The target was a DUF3168 domain-containing protein from Aeromicrobium, or possibly one domain of it, and the binder was a nanobody of 117 residues.

Target sequence: MTSLVAAVDFMIADLKELEYDGQPLRVTPRLEDVQPPCVWVALESIDHLSAVGEMTLRLFLIAPAMDEYRALKVLGPLLDQVLTVVSPTEATTVVGISPTNQLRDLAALRVTTTVVT

Starting nanobody: QVQLQESGGGLVQPGGSLRLSCAASGFTFSDAVMRWYRQAPGEEREFVAFISIDGSATNYADSVKGRFTISRDNGKNTLYLQMNSLKPEDTAVYFCVARGKNYVDSWGQGTQVTVSS

Predicted structure:
Amino acid sequence: MTSLVAAVDFMIADLKELEYDGQPLRVTPRLEDVQPPCVWVALESIDHLSAVGEMTLRLFLIAPAMDEYRALKVLGPLLDQVLTVVSPTEATTVVGISPTNQLRDLAALRVTTTVVT
Amino acid sequence: QVQLQESGGGLVQPGGSLRLSCAASGFTFSDAVMRWYRQAPGEEREFVAFISIDGSATNYADSVKGRFTISRDNGKNTLYLQMNSLKPEDTAVYFCVARGKNYVDSWGQGTQVTVSS
Repeated sequence: MTSLVAAVDFMIADLKELEYDGQPLRVTPRLEDVQPPCVWVALESIDHLSAVGEMTLRLFLIAPAMDEYRALKVLGPLLDQVLTVVSPTEATTVVGISPTNQLRDLAALRVTTTVVT
Repeated sequence: QVQLQESGGGLVQPGGSLRLSCAASGFTFSDAVMRWYRQAPGEEREFVAFISIDGSATNYADSVKGRFTISRDNGKNTLYLQMNSLKPEDTAVYFCVARGKNYVDSWGQGTQVTVSS
């Protein structure tokens, strides 16, 4: 397994085993395919400074269009599910996401993890 | 060194039950998602069941849903597969698989399950 997309594909496969609100969790590597509530898996960086390659993945847990406070009620349970398959390497942060296929900015959580290539 | 050792396989009549175990060592078991796969002679390996890090999320192949139950005991570093209502088509070598943060699957050696009258 030597492609740059392999780590993203494995993460997506693990996340797709999960359910949210009685339905399979929607997971995509493509920002233009976001359909909230969902997880967007992004490759952030590749670090070749050590003897092994390290990749940083950022998982954006995205709520439907709503105010940020109400979005937390969606994002909390979504985060709980994601943490059953992902071990974060940084603090999870609240962010805004502007997918090109959406009419407005969406509230999201950014979960960061590192994988070794 | 990651080690996975399956046990509990054997010969059983149709309609019978077996419980497979997979003893894990050499990694933090509670940080890994676990899967069962099976392989019948002349066929490719087939997904059977998935369980999340804490056991709270599970998923099954349609062919075993309702008959098989995956579970884990993180205190004993052990993965289980309870197989009920066994059919001849369940005959296969069963493998436990761990996926850690390096997106590399670690496979056990397998245990044979044979269902025949």

The site comprised a helical stretch of the target bearing F10 and the acidic D14 and E17, a second running from Q81 to V85 with the loop after it, and nearby strand and terminal residues, including V115 and V116. Both chains are numbered sequentially, without an antibody numbering scheme. All structures and outcomes were predicted computationally, and none was tested experimentally. Each variant was made from the running best and compared with it; swapped residues belong to the binder, and their partners to the target.

The first swap, R99->E, replaced a CDR3 arginine that lay against F10 and formed a salt bridge with D14. Predicted binding dropped sharply, and the variant could not be placed on the target with confidence. Reversing the charge probably turned attraction to D14 into repulsion.

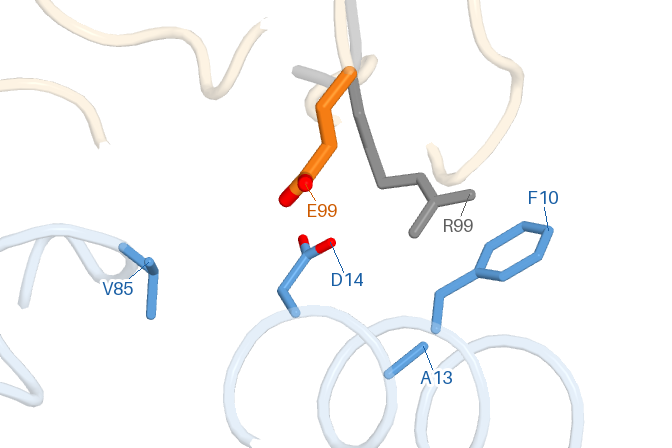
R99->E on the earlier design's pose near F10, A13, D14 and V85, with the old side chain gray, the new one orange and target residues blue. Only one of the repeated predictions is pictured each time, with dashes for its possible hydrogen bonds; the discussion ignores those that don't recur across predictions.

In CDR2, F50 rested against E17. In the model, F50->H appeared to leave the binder far worse at binding, with no reliable pose. The smaller, more polar ring may have covered this surface less well.

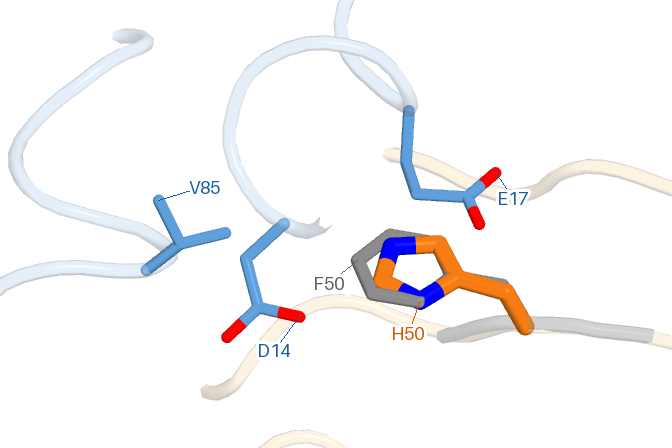
F50->H on the earlier pose, near D14, E17 and V85.

I53, also in CDR2, touched T84 and shared a backbone hydrogen bond with it. Introducing I53->P gave much looser predicted binding and an uncertain placement. Proline lacks an amide hydrogen and constrains the backbone, either of which could have disrupted that bond.

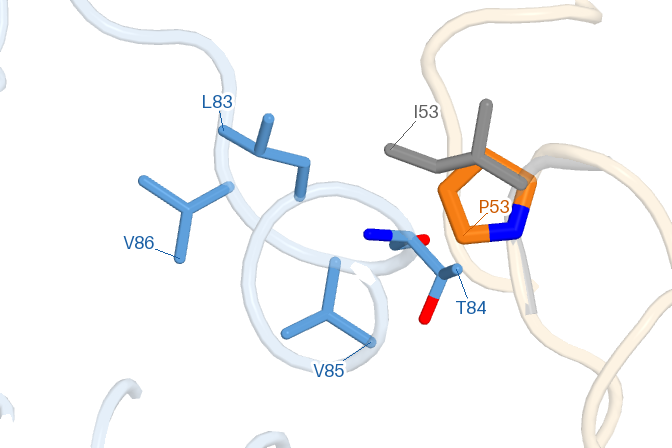
I53->P on the earlier pose, beside target residues L83 to V86.

R35->H altered a CDR1 residue that formed salt bridges with both D14 and E17. Computed affinity stood far below that of the running best, and no dependable pose emerged. Histidine, shorter and mostly neutral, was probably unable to span the two carboxylates.

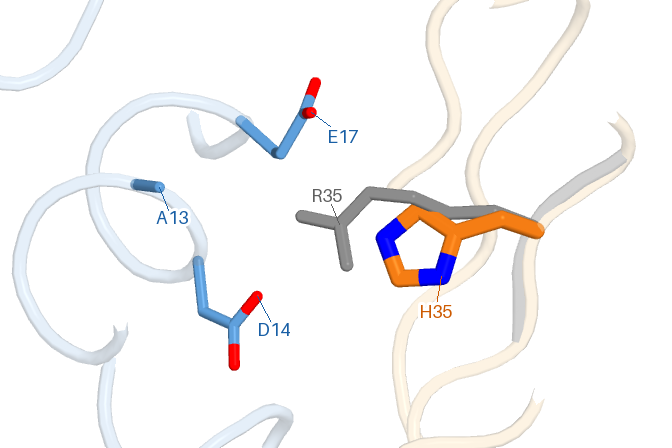
R35->H on the earlier pose, near A13, D14 and E17.

S52->F enlarged a CDR2 serine that sat against T84. Modelled binding fell steeply and the complex became uncertain, suggesting that there was little room for a ring.

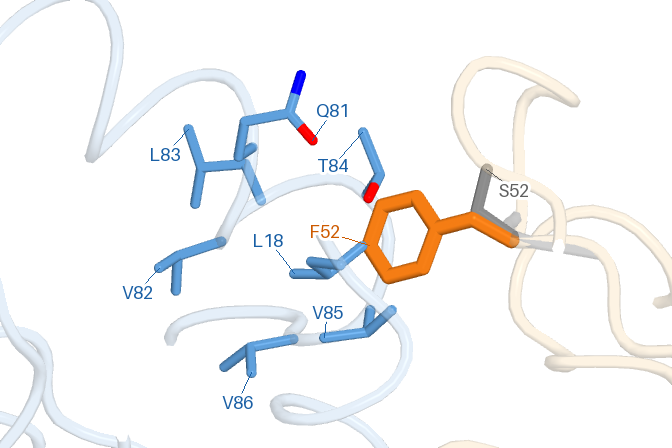
S52->F on the earlier pose, near L18 and Q81 to V86.

S52->Y changed the same neighbor of T84. The binder appeared far worse in the model, again without a trustworthy placement. The added hydroxyl offered no rescue, consistent with bulk being the obstacle.

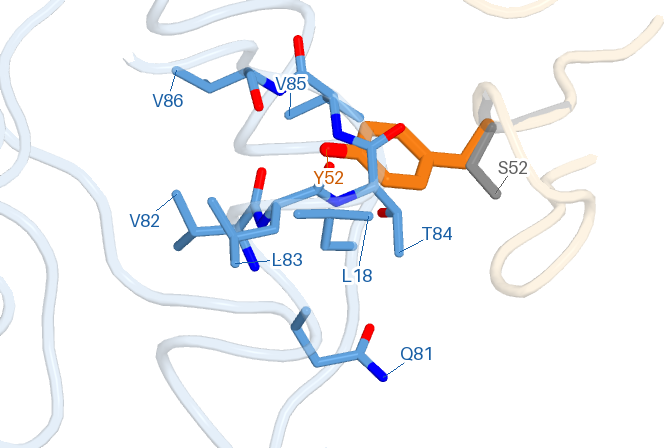
S52->Y on the earlier pose, near L18 and Q81 to V86.

I53->E put a charge on the residue that lay against T84 and bonded to its backbone. Much looser binding was predicted, with the pose unresolved. A carboxylate was probably a poor match for the largely nonpolar surface around the target's V85 and V86.

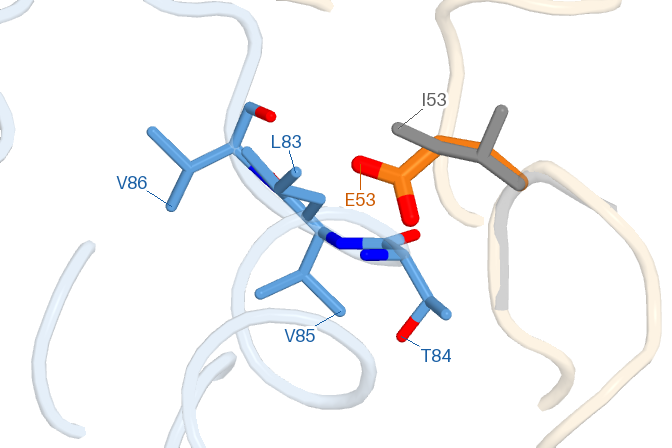
I53->E on the earlier pose, beside L83 to V86.

S52->Y/R99->W changed both the serine beside T84 and the arginine contacting F10 and D14. Predicted affinity lay far below that of the running best, with no credible pose. Tryptophan could not have kept the salt bridge, but S52->Y had been very damaging alone, so the effect of W99 could not be separated.

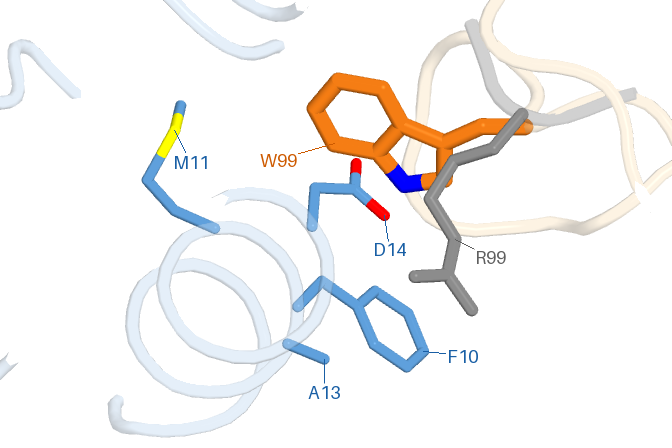
R99->W from the double variant on the earlier pose, near F10, M11, A13 and D14.

D54->Y/Y103->M combined a CDR2 position that only grazed T84 with a CDR3 tyrosine lying on F10 and V115. Binding dropped, according to the model, and the placement was unreliable. Added bulk at 54 or loss of the ring at 103 could have been responsible.

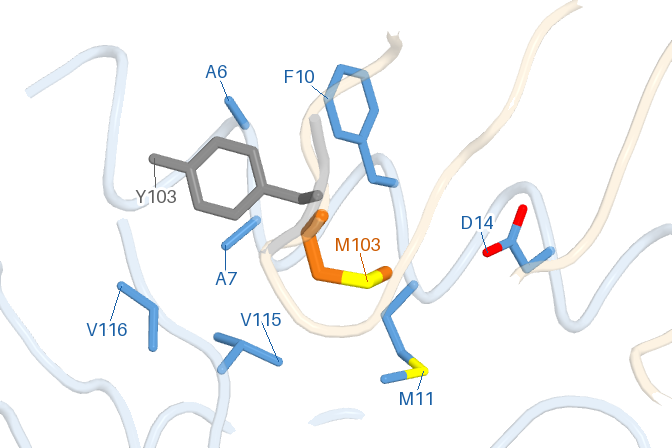
Y103->M from the double variant, with A6, A7, F10, M11, D14, V115 and V116.

A57->N lengthened a CDR2 residue that scarcely reached L18. In the model, it left the binder better at binding the target. N57 settled against L18 and hydrogen-bonded to Q81 and T84, while the binder's D54 closed onto T84. The amide apparently reached polar partners unavailable to alanine, and this variant became the running best.

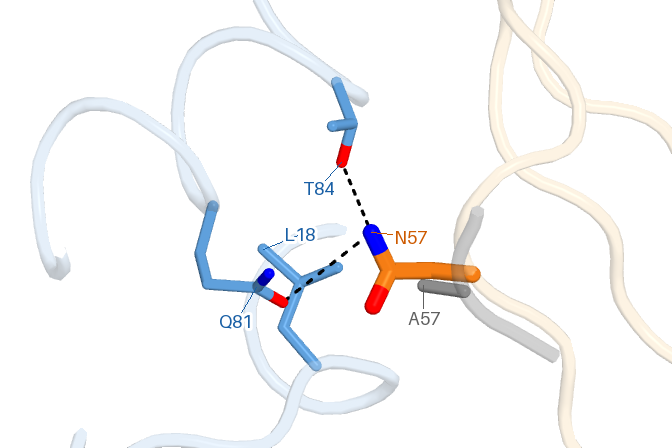
A57->N with L18, Q81 and T84.

R35->Y placed an aromatic ring at the position paired with D14 and E17. Far looser binding was predicted, and no convincing pose was found. Tyrosine could donate a hydrogen bond but, like histidine, probably could not replace the positive charge.

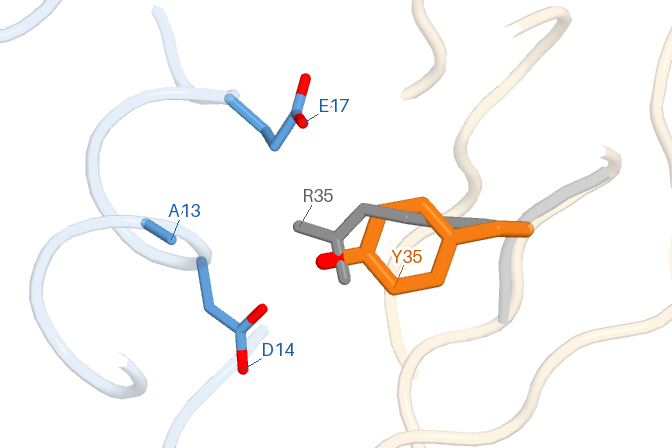
R35->Y on the earlier pose, near A13, D14 and E17.

I53->F returned to the isoleucine held against T84 by packing and a backbone hydrogen bond. Predicted affinity stood above that of the running best. F53 kept both interactions and extended over V85 and V86, so broader nonpolar contact was the likely benefit. Elsewhere, R99 drew closer against D14, while D54 lost its packing on T84 and the binder's K101 lost a backbone bond to V116. The swap was carried forward with N57.

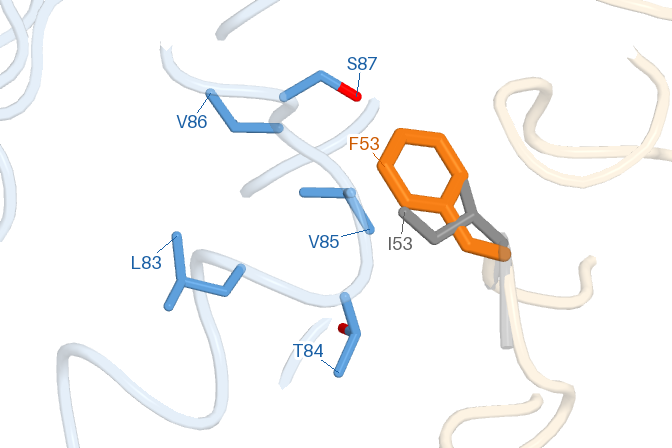
I53->F with target residues L83 to S87.

R99->P removed the arginine that now lay against both F10 and D14 and retained its salt bridge. Modelled binding fell greatly, leaving the pose in doubt. Proline, like glutamate, presumably failed to supply the long cationic side chain, and it may also have distorted CDR3.

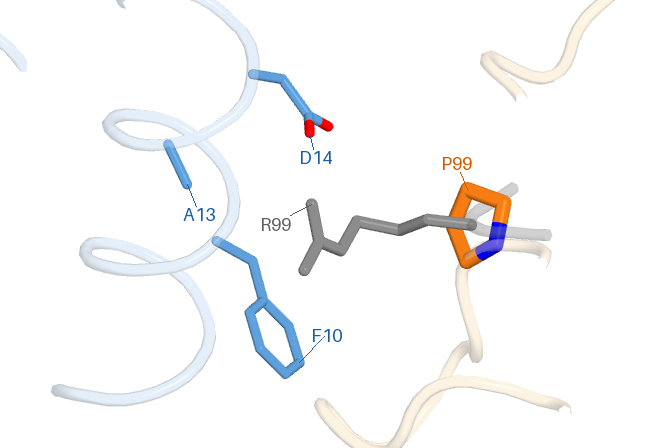
R99->P on the earlier pose, near F10, A13 and D14.

F50->L exchanged the ring resting on E17 for an aliphatic group. The model left the binder much worse at binding and could not position it reliably. Together with the histidine variant, this suggested a need for phenylalanine's size and flat shape, although the contact with E17 hardly explained so large a loss.

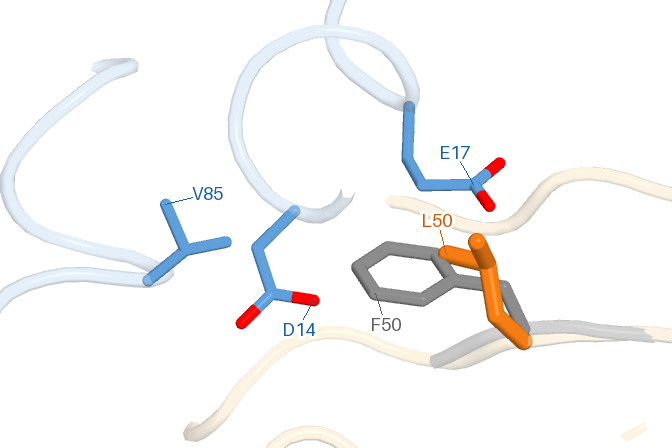
F50->L on the earlier pose, near D14, E17 and V85.

F53->Q replaced the ring covering T84, V85 and V86. Predicted binding became far looser. Q53 preserved the backbone bond and the contacts with T84 and V85 but no longer reached V86, and R99 eased away from D14. Isoleucine had not packed against V86 either, so the polarity of glutamine probably mattered as well as the lost coverage.

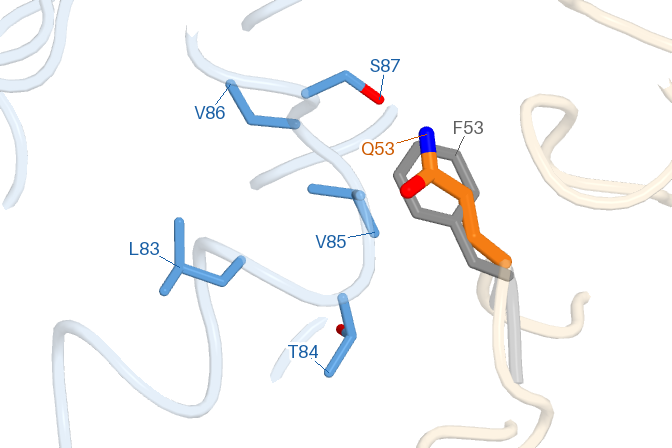
F53->Q with L83 to S87.

Y103->V shortened a residue then contacting F10, M11 and V115. Computed affinity stood about level with that of the running best. V103 made no persistent contact and R99 packed less closely on D14, but the binder's V104 met V116 and its N59 bonded to the backbone of E17. These adjustments may have compensated for the missing ring. The running best kept its tyrosine.

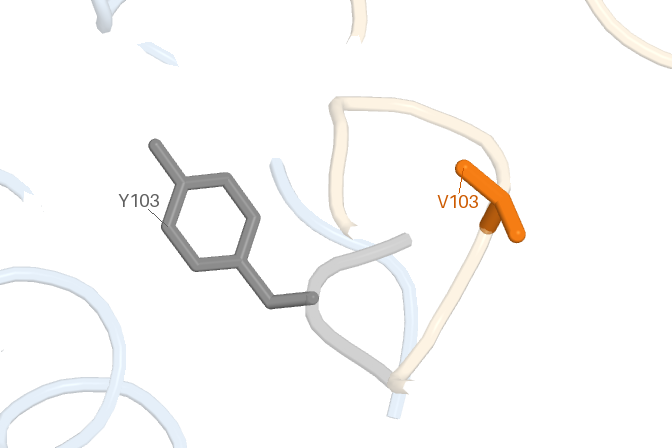
Y103->V with the old binder laid onto the new pose and no target residue close enough to be drawn.

R35->V put a short hydrocarbon in place of the arginine bridging D14 and E17. Binding dropped heavily in the prediction, with no secure placement. Valine had neither charge nor reach, reinforcing the inference that this acidic pair needed a long cation.

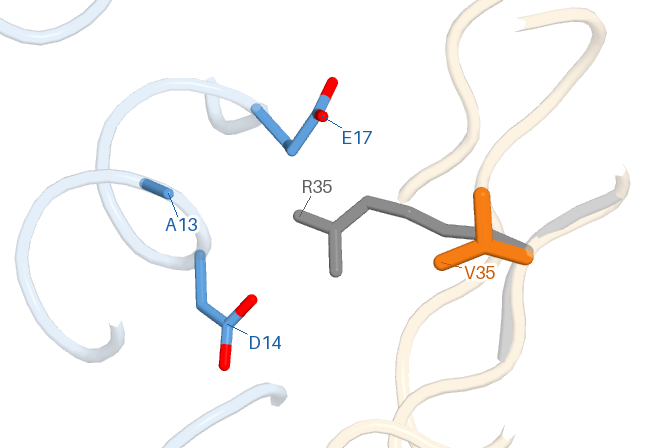
R35->V on the earlier pose, near A13, D14 and E17.

R35->Y/F53->Y changed that arginine together with the ring over T84 to V86. The modelled binder appeared far worse, and its pose was uncertain. R35->Y alone had already caused a comparable predicted loss, so little could be inferred about tyrosine at 53.

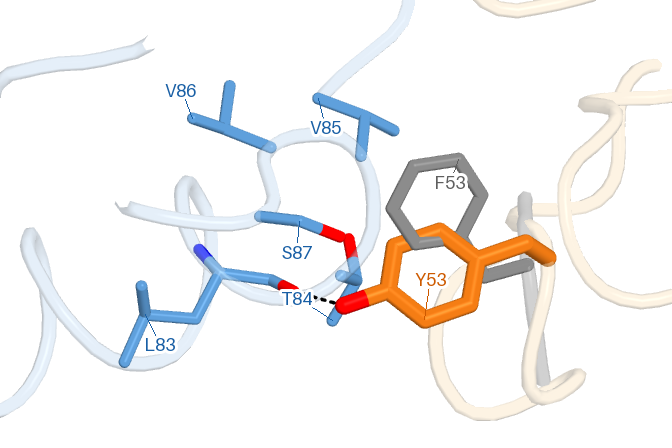
F53->Y from the double variant, with L83 to S87.

D31->R/D105->P replaced two aspartates, one in CDR1 just brushing S87 and one in CDR3 just brushing F10. Much tighter binding was predicted. R31 hydrogen-bonded to S87 and P105 lay against F10. R35 gained a bond to the backbone of A13, and K101 settled on V116 and recovered its backbone bond there. R99 packed less closely on D14, while Y103 left F10 and M11 for a patch formed by T2, A6, A7, M55, V115 and T117, bonding to the backbones of S3 and V116. Proline may have reshaped CDR3, and removing negative charge may have suited the acidic site, but neither swap was tested alone. Both were retained.

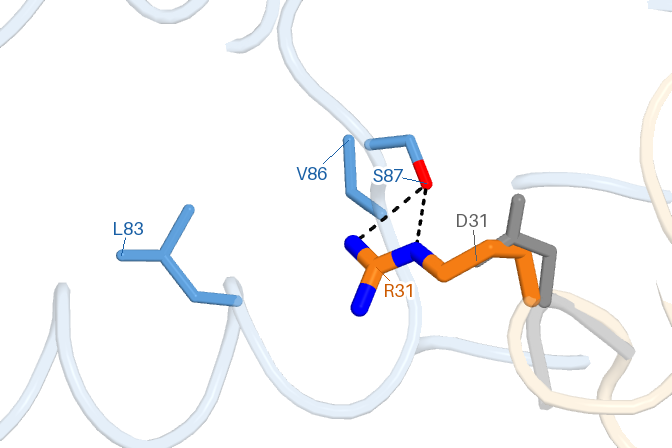
D31->R from the double variant, with L83, V86 and S87.

This variant was the best overall. It carried D31->R/I53->F/A57->N/D105->P, had a confidently modelled interface, and was predicted to bind far better than the starting nanobody.

Final nanobody: QVQLQESGGGLVQPGGSLRLSCAASGFTFSRAVMRWYRQAPGEEREFVAFISFDGSNTNYADSVKGRFTISRDNGKNTLYLQMNSLKPEDTAVYFCVARGKNYVPSWGQGTQVTVSS

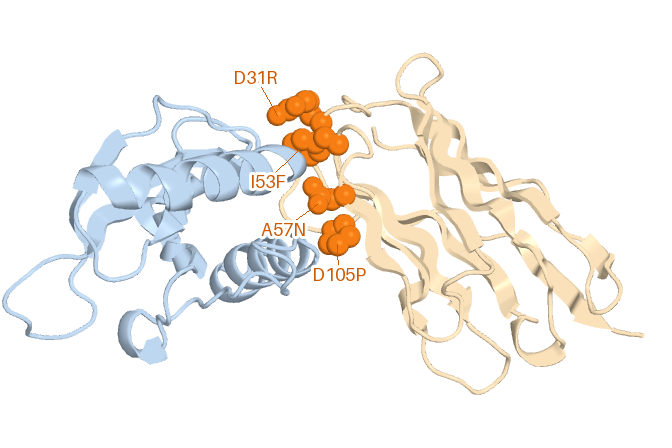
The final complex, with the target pale blue, the binder pale orange and side chains that differ from the start shown as orange spheres.

Taken together, the predictions favored a binder that met the target's D14 and E17 with long, positively charged side chains at 35 and 99, supported by phenylalanine at 50 and a hydrogen bond from N59 to E17. Around the target's T84 to V86, they favored a small residue at 52, a large nonpolar ring at 53 with its backbone bond intact, and an amide at 57 able to reach Q81 and T84, with the binder's V33 resting on V85. Arginine at 31 and proline at 105 were favored as a pair, accompanied by a CDR3 that covered F10 and bonded to the backbone of V116. Tyrosine at 103 was well embedded in the final model, although it had been replaceable by valine in an earlier design. The predictions argued against giving up the arginine at 35 or 99, substituting histidine or leucine at 50, crowding 52 with an aromatic ring, and placing proline, glutamate or glutamine at 53.